Student: The target is a minor capsid protein from Lactobacillaceae: MDLDVQLCNFIRGLGGDAANCGLGFVPANGQLSLQMDPGSKATQTYFNGNQDMAMNFELSLNSDSYKTARDTLNPIADALTNLEELNSADGSFDFDHIEIAGMPFNQLIDNIGNVYWITNFIAYVTKNN

The starting binder is an antibody Fv: VH: EVKLVESGGGLVKPGGSLKLSCAASGFTISKYIMSWVRQTPEKRLEWVVSIYYGGDTSYLDSVKGRFTVSRDNARNILYLQMTSLRSEDTAMYFCARIGGPYTGNFTGMDVWGAGTSVTVSS VL: DVLMTQTPLSLPVSLGDQASISCRSSQTLQLSPGLNLLDWFLQKPGQSPKLLIYKASNRASGVPDRFSGSGSGTDFTLKISRVEAEDLGVYYCFQSRSVPWTFGGGTKLEIK

This is the structural model for those sequences.
């Protein structure tokens, strides 16, 4: 299922600070990355074997600036919540919508003092089997 | 039937200004990432600017503050306003589309215009 | 900035030969496993560039199957299995993984 690739492409296509968004890696200083979280779940299974899925994602920015985090993450979160259509390249999913999971973004500091700003969101899709 | 046609190039003095136009047909420019790419007299290709489908932009550092990309979605035209032109800006300027609409899979710069020539000379 | 280095700068071939062009990047072009944001263009004399290959290995619409792209990370190759006269021109690699987007310096394919 290419949902993570298509979401990353959408984010990169917003431009500005989003243009260099990575996929699946912890971001280096000044970088933004999208990751699919464990714990995505089927919410319903249909007779044809298709499944409605709630897919958990994390968008993280490595920066020590709250202003940079706000000015980078909030526009992306707004664009994601307004996204009405997203097409799979291989037909593996049908997109429904995105909801922000909890707070708009949170700060995290790792064991060596790197500062991350994190937006969690849920993408609701039908997985085609 | 998908086409891009550039115009507005010419000869200008250093410090001068030009506005390039790129007329698009066969597709809606606001659904795609659109770019300007230039080719220097030495045949080096250089990405200049992209305008993303939400209207945000990315510029080559050497043109920031001097060049402004914009689009007229109703007329389906991409523009490049160039100011404070330098001899280093002398190039053939191409308009290009990044294939795949914002809701689809990107396929690279799949449509290019024929280009418009800009010469910056004393 | 991502530096793109093409080799060779000039590639003389006979018609029907296999041709191979290398592109190396100073940073990884991988977005995810199996997905590299590296494209190839052909520019014939007096023309604008035309897309040949996108995402390292996918042929653009209308591109003959004698063109193939391969590689990952920082090392990429374009191959032409049997060179035809219409293949003359300058080949450029291009990365869109990181802004600023950058082109290689070009490889001129010359017949005879």

Where do they meet?

Tutor: Along the target's helix from Val5 to Leu14, the following loop through Leu23, and another loop around Glu85. H: and L: mark the binder's heavy and light chains, numbered sequentially; unprefixed residues are the target's. All structures and binding effects here are computed, not measured.

Student: Weaker or stronger: the binder with H:Asn105Lys + L:Leu31Tyr + L:Ser32Lys?

Tutor: Much weaker, by prediction. Originally, H:Asn105 in CDR-H3 rests against Ala89, while in CDR-L1, L:Leu31 lies against Cys8, Gly22 and Leu23, and L:Ser32 meets Leu23. The mutant has no reliable placement. Extra bulk and charge may suit these largely nonpolar spots poorly, but no single substitution can be blamed.

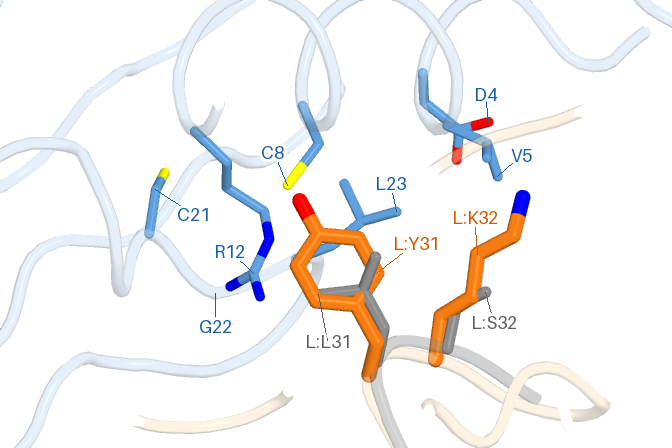
L:Leu31Tyr + L:Ser32Lys overlaid on the earlier pose near Cys8 and Leu23, with old side chains gray, new ones orange and target residues blue. These views use one predicted model apiece and draw its polar contacts as dashes; the text follows the consensus of the predictions, so the two can differ.

Student: Predict the consequence of L:Ser98Met for target engagement.

Tutor: Probably stronger engagement. The CDR-L3 serine only grazes Arg12 and Asn20, whereas methionine settles against Asn20. Its longer, flexible side chain plausibly covers surface that serine cannot. This becomes the current lead.

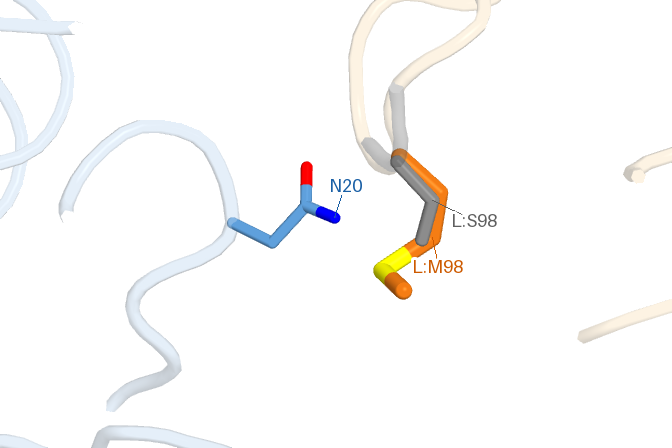
L:Ser98Met beside Asn20.

Student: Say we engineer in L:Arg97Tyr. Gain, loss, or no real change in binding?

Tutor: No real change is predicted, so the current lead stands. This CDR-L3 arginine sits near the like-charged Arg12 and hydrogen-bonds to Asn20's backbone. Tyrosine removes both the charge and that bond, keeps a backbone hydrogen bond with Arg12, and reaches Pro27, as L:Met98 now does too. The gains and losses may cancel.

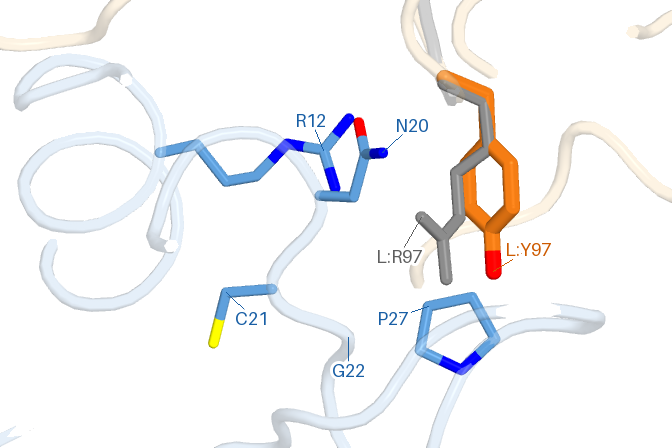
L:Arg97Tyr with Arg12, Asn20 and Pro27.

Student: Is binding weaker or stronger with H:Ile33Glu?

Tutor: Far weaker in the prediction, with no dependable pose. The CDR-H1 isoleucine only brushes Gly13, too slight a contact to explain this. Perhaps a partly buried charge is costly here, or isoleucine supports the neighboring binder loops.

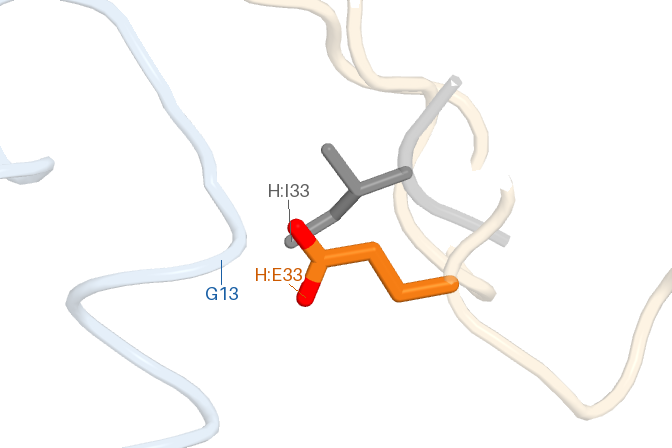
H:Ile33Glu near Gly13.

Student: What does L:Ser32Phe do to engagement?

Tutor: It probably weakens it. Serine and phenylalanine both lie against Leu23 from CDR-L1, so the ring finds no new partner. The contacts don't explain the loss.

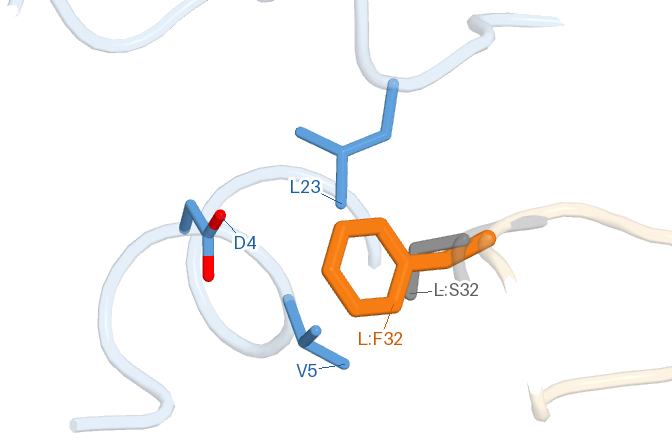
L:Ser32Phe with Asp4, Val5 and Leu23.

Student: Suppose we introduce H:Gly104Gln + L:Met98His + L:Val99Tyr. Gain, loss, or no real change?

Tutor: A large predicted loss. In the current lead, H:Gly104 of CDR-H3 skims Gln6, L:Met98 covers Asn20, and L:Val99 makes a backbone hydrogen bond with Asn20. The mutant cannot be placed with confidence. Crowding at Asn20 or lost glycine flexibility could be responsible, but the effects can't be separated.

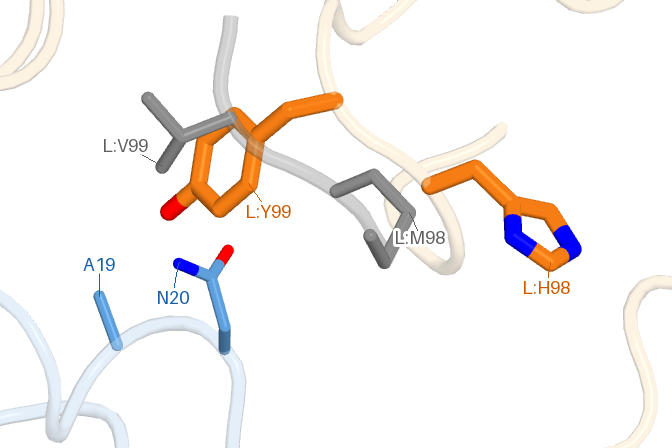
L:Val99Tyr + L:Met98His beside Ala19 and Asn20.

Student: Weaker or stronger with H:Tyr53Pro + L:Leu35Phe + L:Arg97Ile?

Tutor: Predicted weaker. In CDR-H2, proline gives up most of tyrosine's contact with Gly13. L:Phe35 in CDR-L1 meets Val5 as leucine does, and L:Ile97 keeps the backbone bond with Arg12 but loses the bond to Asn20. Elsewhere, H:Asp56 gains Gly16, while H:Thr103 loses its Glu85 contact and its backbone pairing with Asn87. Any of these losses might contribute.

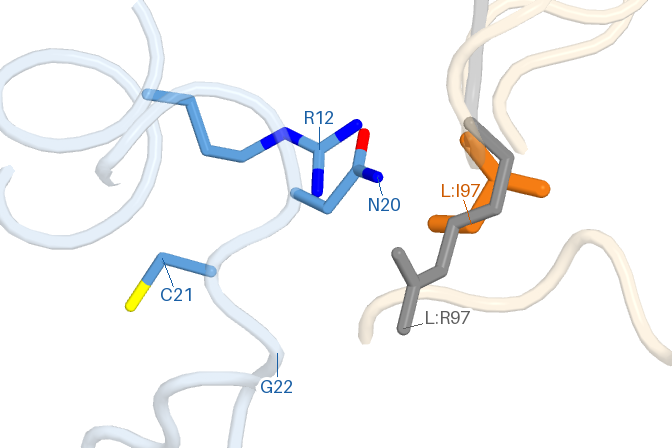
L:Arg97Ile with Arg12 and Asn20.

Student: Predict how L:Ser96Asn affects engagement.

Tutor: Probably no change. Either residue at this CDR-L3 position hydrogen-bonds to Arg12 through its own backbone, which may be why the side chain matters little.

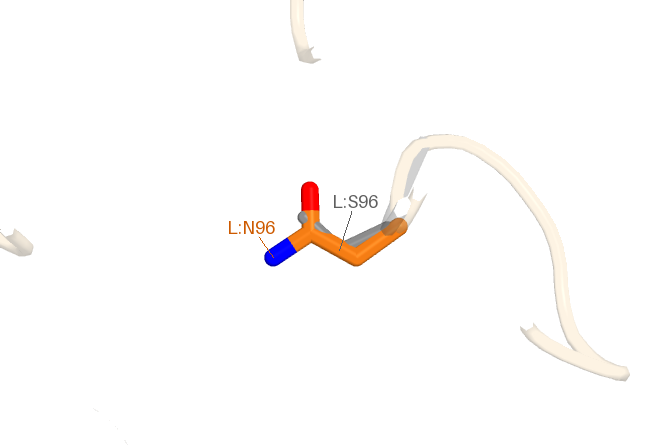
L:Ser96Asn, with no target residue close enough to be drawn.

Student: Say we make H:Tyr53Leu + H:Thr103Ser + L:Ala60Phe. Gain, loss, or no real change?

Tutor: A predicted loss. Leucine, like proline, hardly reaches Gly13. In CDR-H3, serine gives up threonine's Glu85 contact and Asn87 backbone pairing, merely brushing Gln6 and Leu86, and H:Asn105 leaves Ala89. Neither L:Ala60 nor its replacement, in CDR-L2, engages the target steadily. Both mutants lacking H:Tyr53 fare worse, suggesting its flat ring suits the exposed glycine, though neither isolates it.

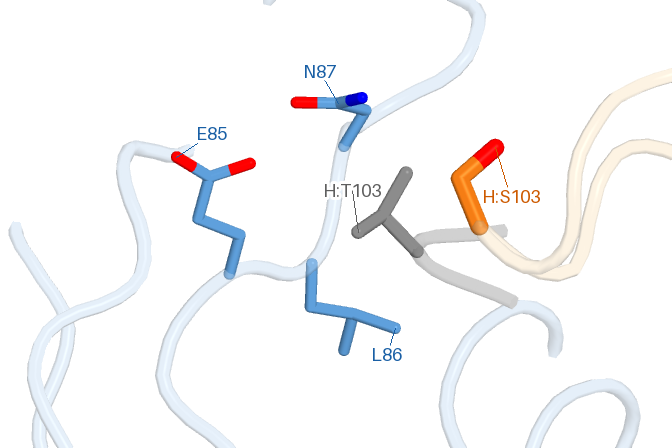
H:Thr103Ser with Glu85, Leu86 and Asn87.

Student: Weaker or stronger: H:Tyr102His?

Tutor: Neither, by prediction. The CDR-H3 tyrosine leans on Phe10, and the smaller, more polar histidine only skims it. That contact apparently contributes little here.

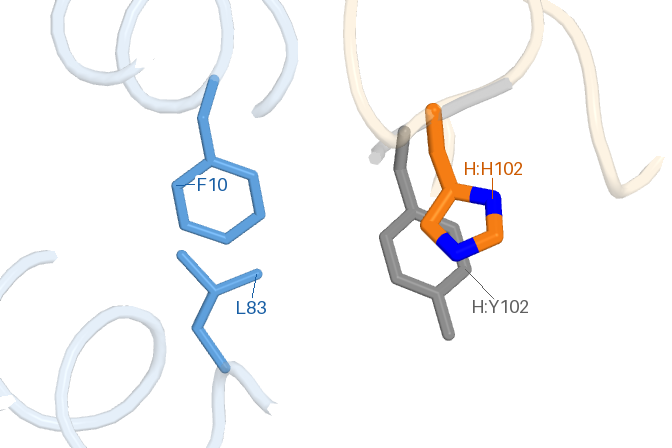
H:Tyr102His near Phe10 and Leu83.

Student: What is the consequence of L:Leu31Tyr on its own?

Tutor: Probably weaker engagement. Tyrosine keeps Cys8, meets Arg12, and hydrogen-bonds with Val5, Asn9 and Leu23, but leucine's nonpolar contacts with Gly22 and Leu23 go. L:Gln30 and L:Pro33 reach Phe25, and H:Asp56 trades its Gly15 contact for a bond to Gly16's backbone. The new bonds may not repay the loss of leucine's snug fit.

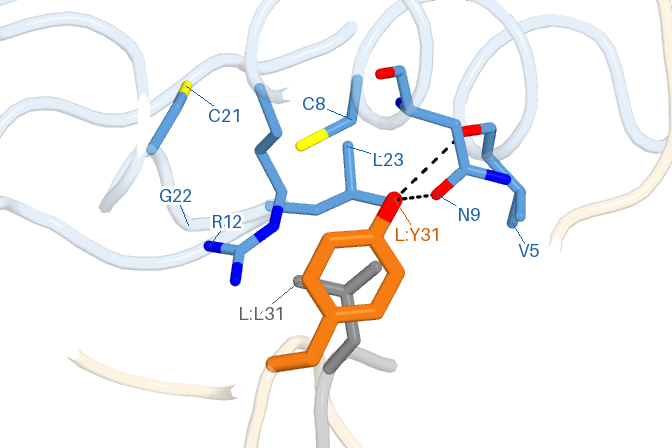
L:Leu31Tyr among Val5, Cys8, Asn9, Arg12 and Leu23.

Student: Say we engineer in H:Gly54Leu + L:Leu35Asn + L:Arg97Tyr. Gain, loss, or no real change?

Tutor: A predicted gain, and all three carry forward into the current lead. H:Gly54 in CDR-H2 has no steady contact, whereas leucine reaches Leu14. L:Asn35 still meets Val5, and L:Tyr97 again exchanges the charge and the Asn20 bond for contact with Pro27. Since that substitution is neutral alone, the hydrophobic leucine pairing is a plausible source, but it isn't isolated.

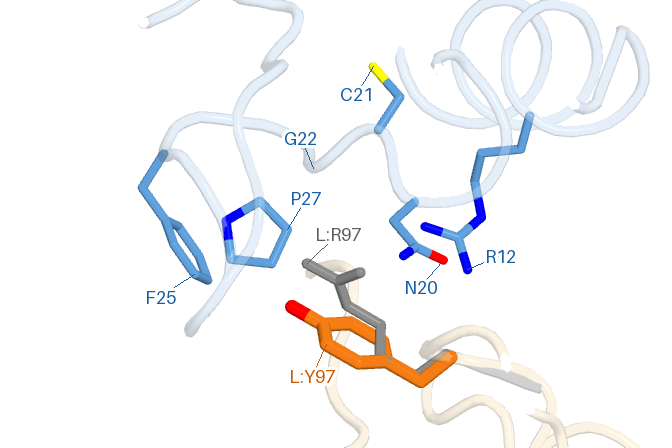
L:Arg97Tyr with Arg12, Asn20, Phe25 and Pro27.

Student: Is the binder weaker or stronger with H:Thr103Pro?

Tutor: Predicted stronger, making this the current lead. Threonine touches Glu85 and hydrogen-bonds with Asn87; proline instead nestles against Phe10, Leu83 and Leu86. Contacts also disappear between H:Tyr102 and Leu83, H:Asn105 and Ala89, and L:Asn35 and Val5. Covering the hydrophobic cluster, perhaps with a stiffer loop, seems to outweigh all that. The earlier serine also loses the Asn87 pairing, but without this compensation.

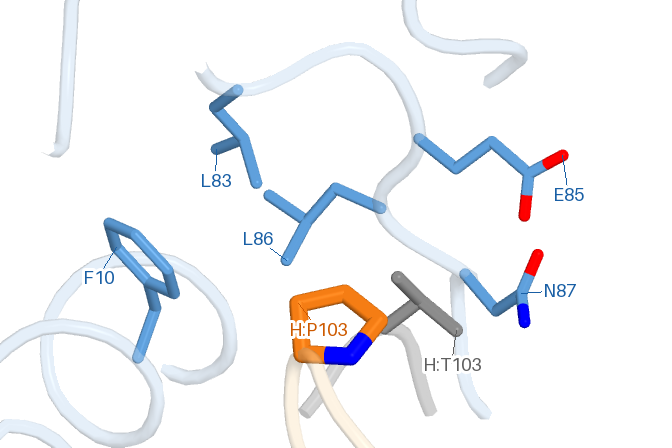
H:Thr103Pro with Phe10, Leu83, Glu85, Leu86 and Asn87.

Student: Predict the effect of L:Leu31Asn on engagement.

Tutor: Probably much weaker engagement, with no trustworthy pose. Asparagine is close to leucine in size but polar, a poor partner for Cys8 and Leu23. Together with the tyrosine result, this suggests the spot needs both hydrophobicity and a compact shape.

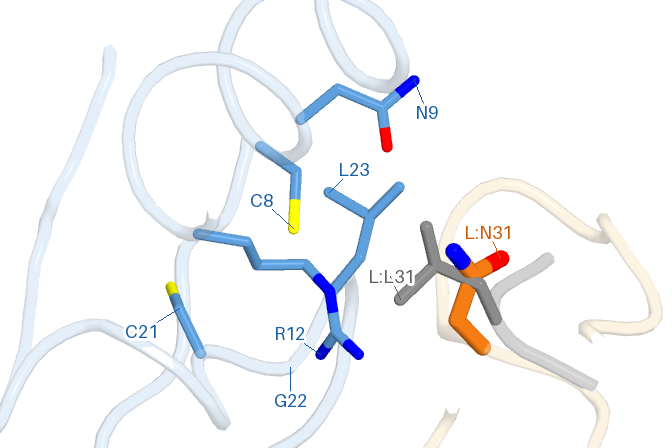
L:Leu31Asn overlaid on the earlier pose near Cys8 and Leu23.

Student: And if we introduce L:Met98Tyr: gain, loss, or no real change?

Tutor: No real change is predicted, so methionine stays. Tyrosine makes only glancing contact with Asn20 yet does about as well, so that contact may not fully explain methionine's advantage over serine.

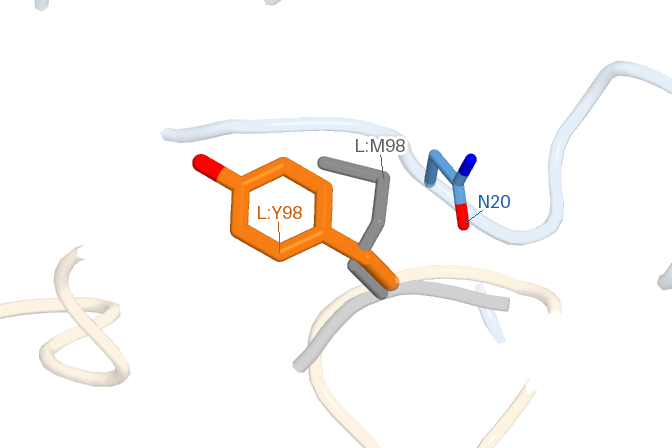
L:Met98Tyr beside Asn20.

Student: Which design comes out best overall?

Tutor: The one carrying H:Gly54Leu + H:Thr103Pro + L:Leu35Asn + L:Arg97Tyr + L:Ser98Met. It is predicted to bind far better than the start, with a confidently modelled interface: VH: EVKLVESGGGLVKPGGSLKLSCAASGFTISKYIMSWVRQTPEKRLEWVVSIYYLGDTSYLDSVKGRFTVSRDNARNILYLQMTSLRSEDTAMYFCARIGGPYPGNFTGMDVWGAGTSVTVSS VL: DVLMTQTPLSLPVSLGDQASISCRSSQTLQLSPGNNLLDWFLQKPGQSPKLLIYKASNRASGVPDRFSGSGSGTDFTLKISRVEAEDLGVYYCFQSYMVPWTFGGGTKLEIK

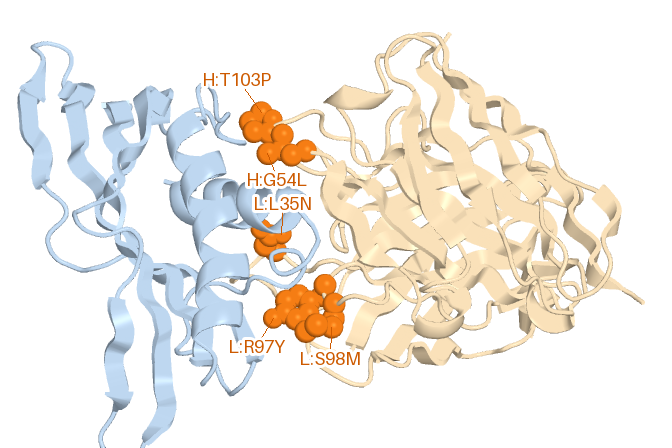
The final complex, with the target pale blue, the binder pale orange and side chains that differ from the start as orange spheres.

Student: So what does this target want from a binder?

Tutor: The predictions favor nonpolar side chains fitted to its hydrophobic patches: leucine at L:31 against Cys8 and Leu23, proline at H:103 against Phe10, Leu83 and Leu86, and, less certainly, leucine at H:54 against Leu14. The best design also keeps H:Tyr52 and H:Tyr53 over the Gly13 region, H:Asp56 at Gly15 and H:Phe106 at Asn9.

CDR-L3 holds Arg12 and Asn20 through backbone hydrogen bonds from L:96, L:97 and L:99. Side chains have some latitude at L:96 and L:97, while L:98 does better with methionine or tyrosine than with serine.

The predictions argue against asparagine or tyrosine at L:31, phenylalanine at L:32, glutamate at H:33 and, tentatively, replacing H:Tyr53. They also disfavor giving up a close nonpolar fit just to add hydrogen bonds.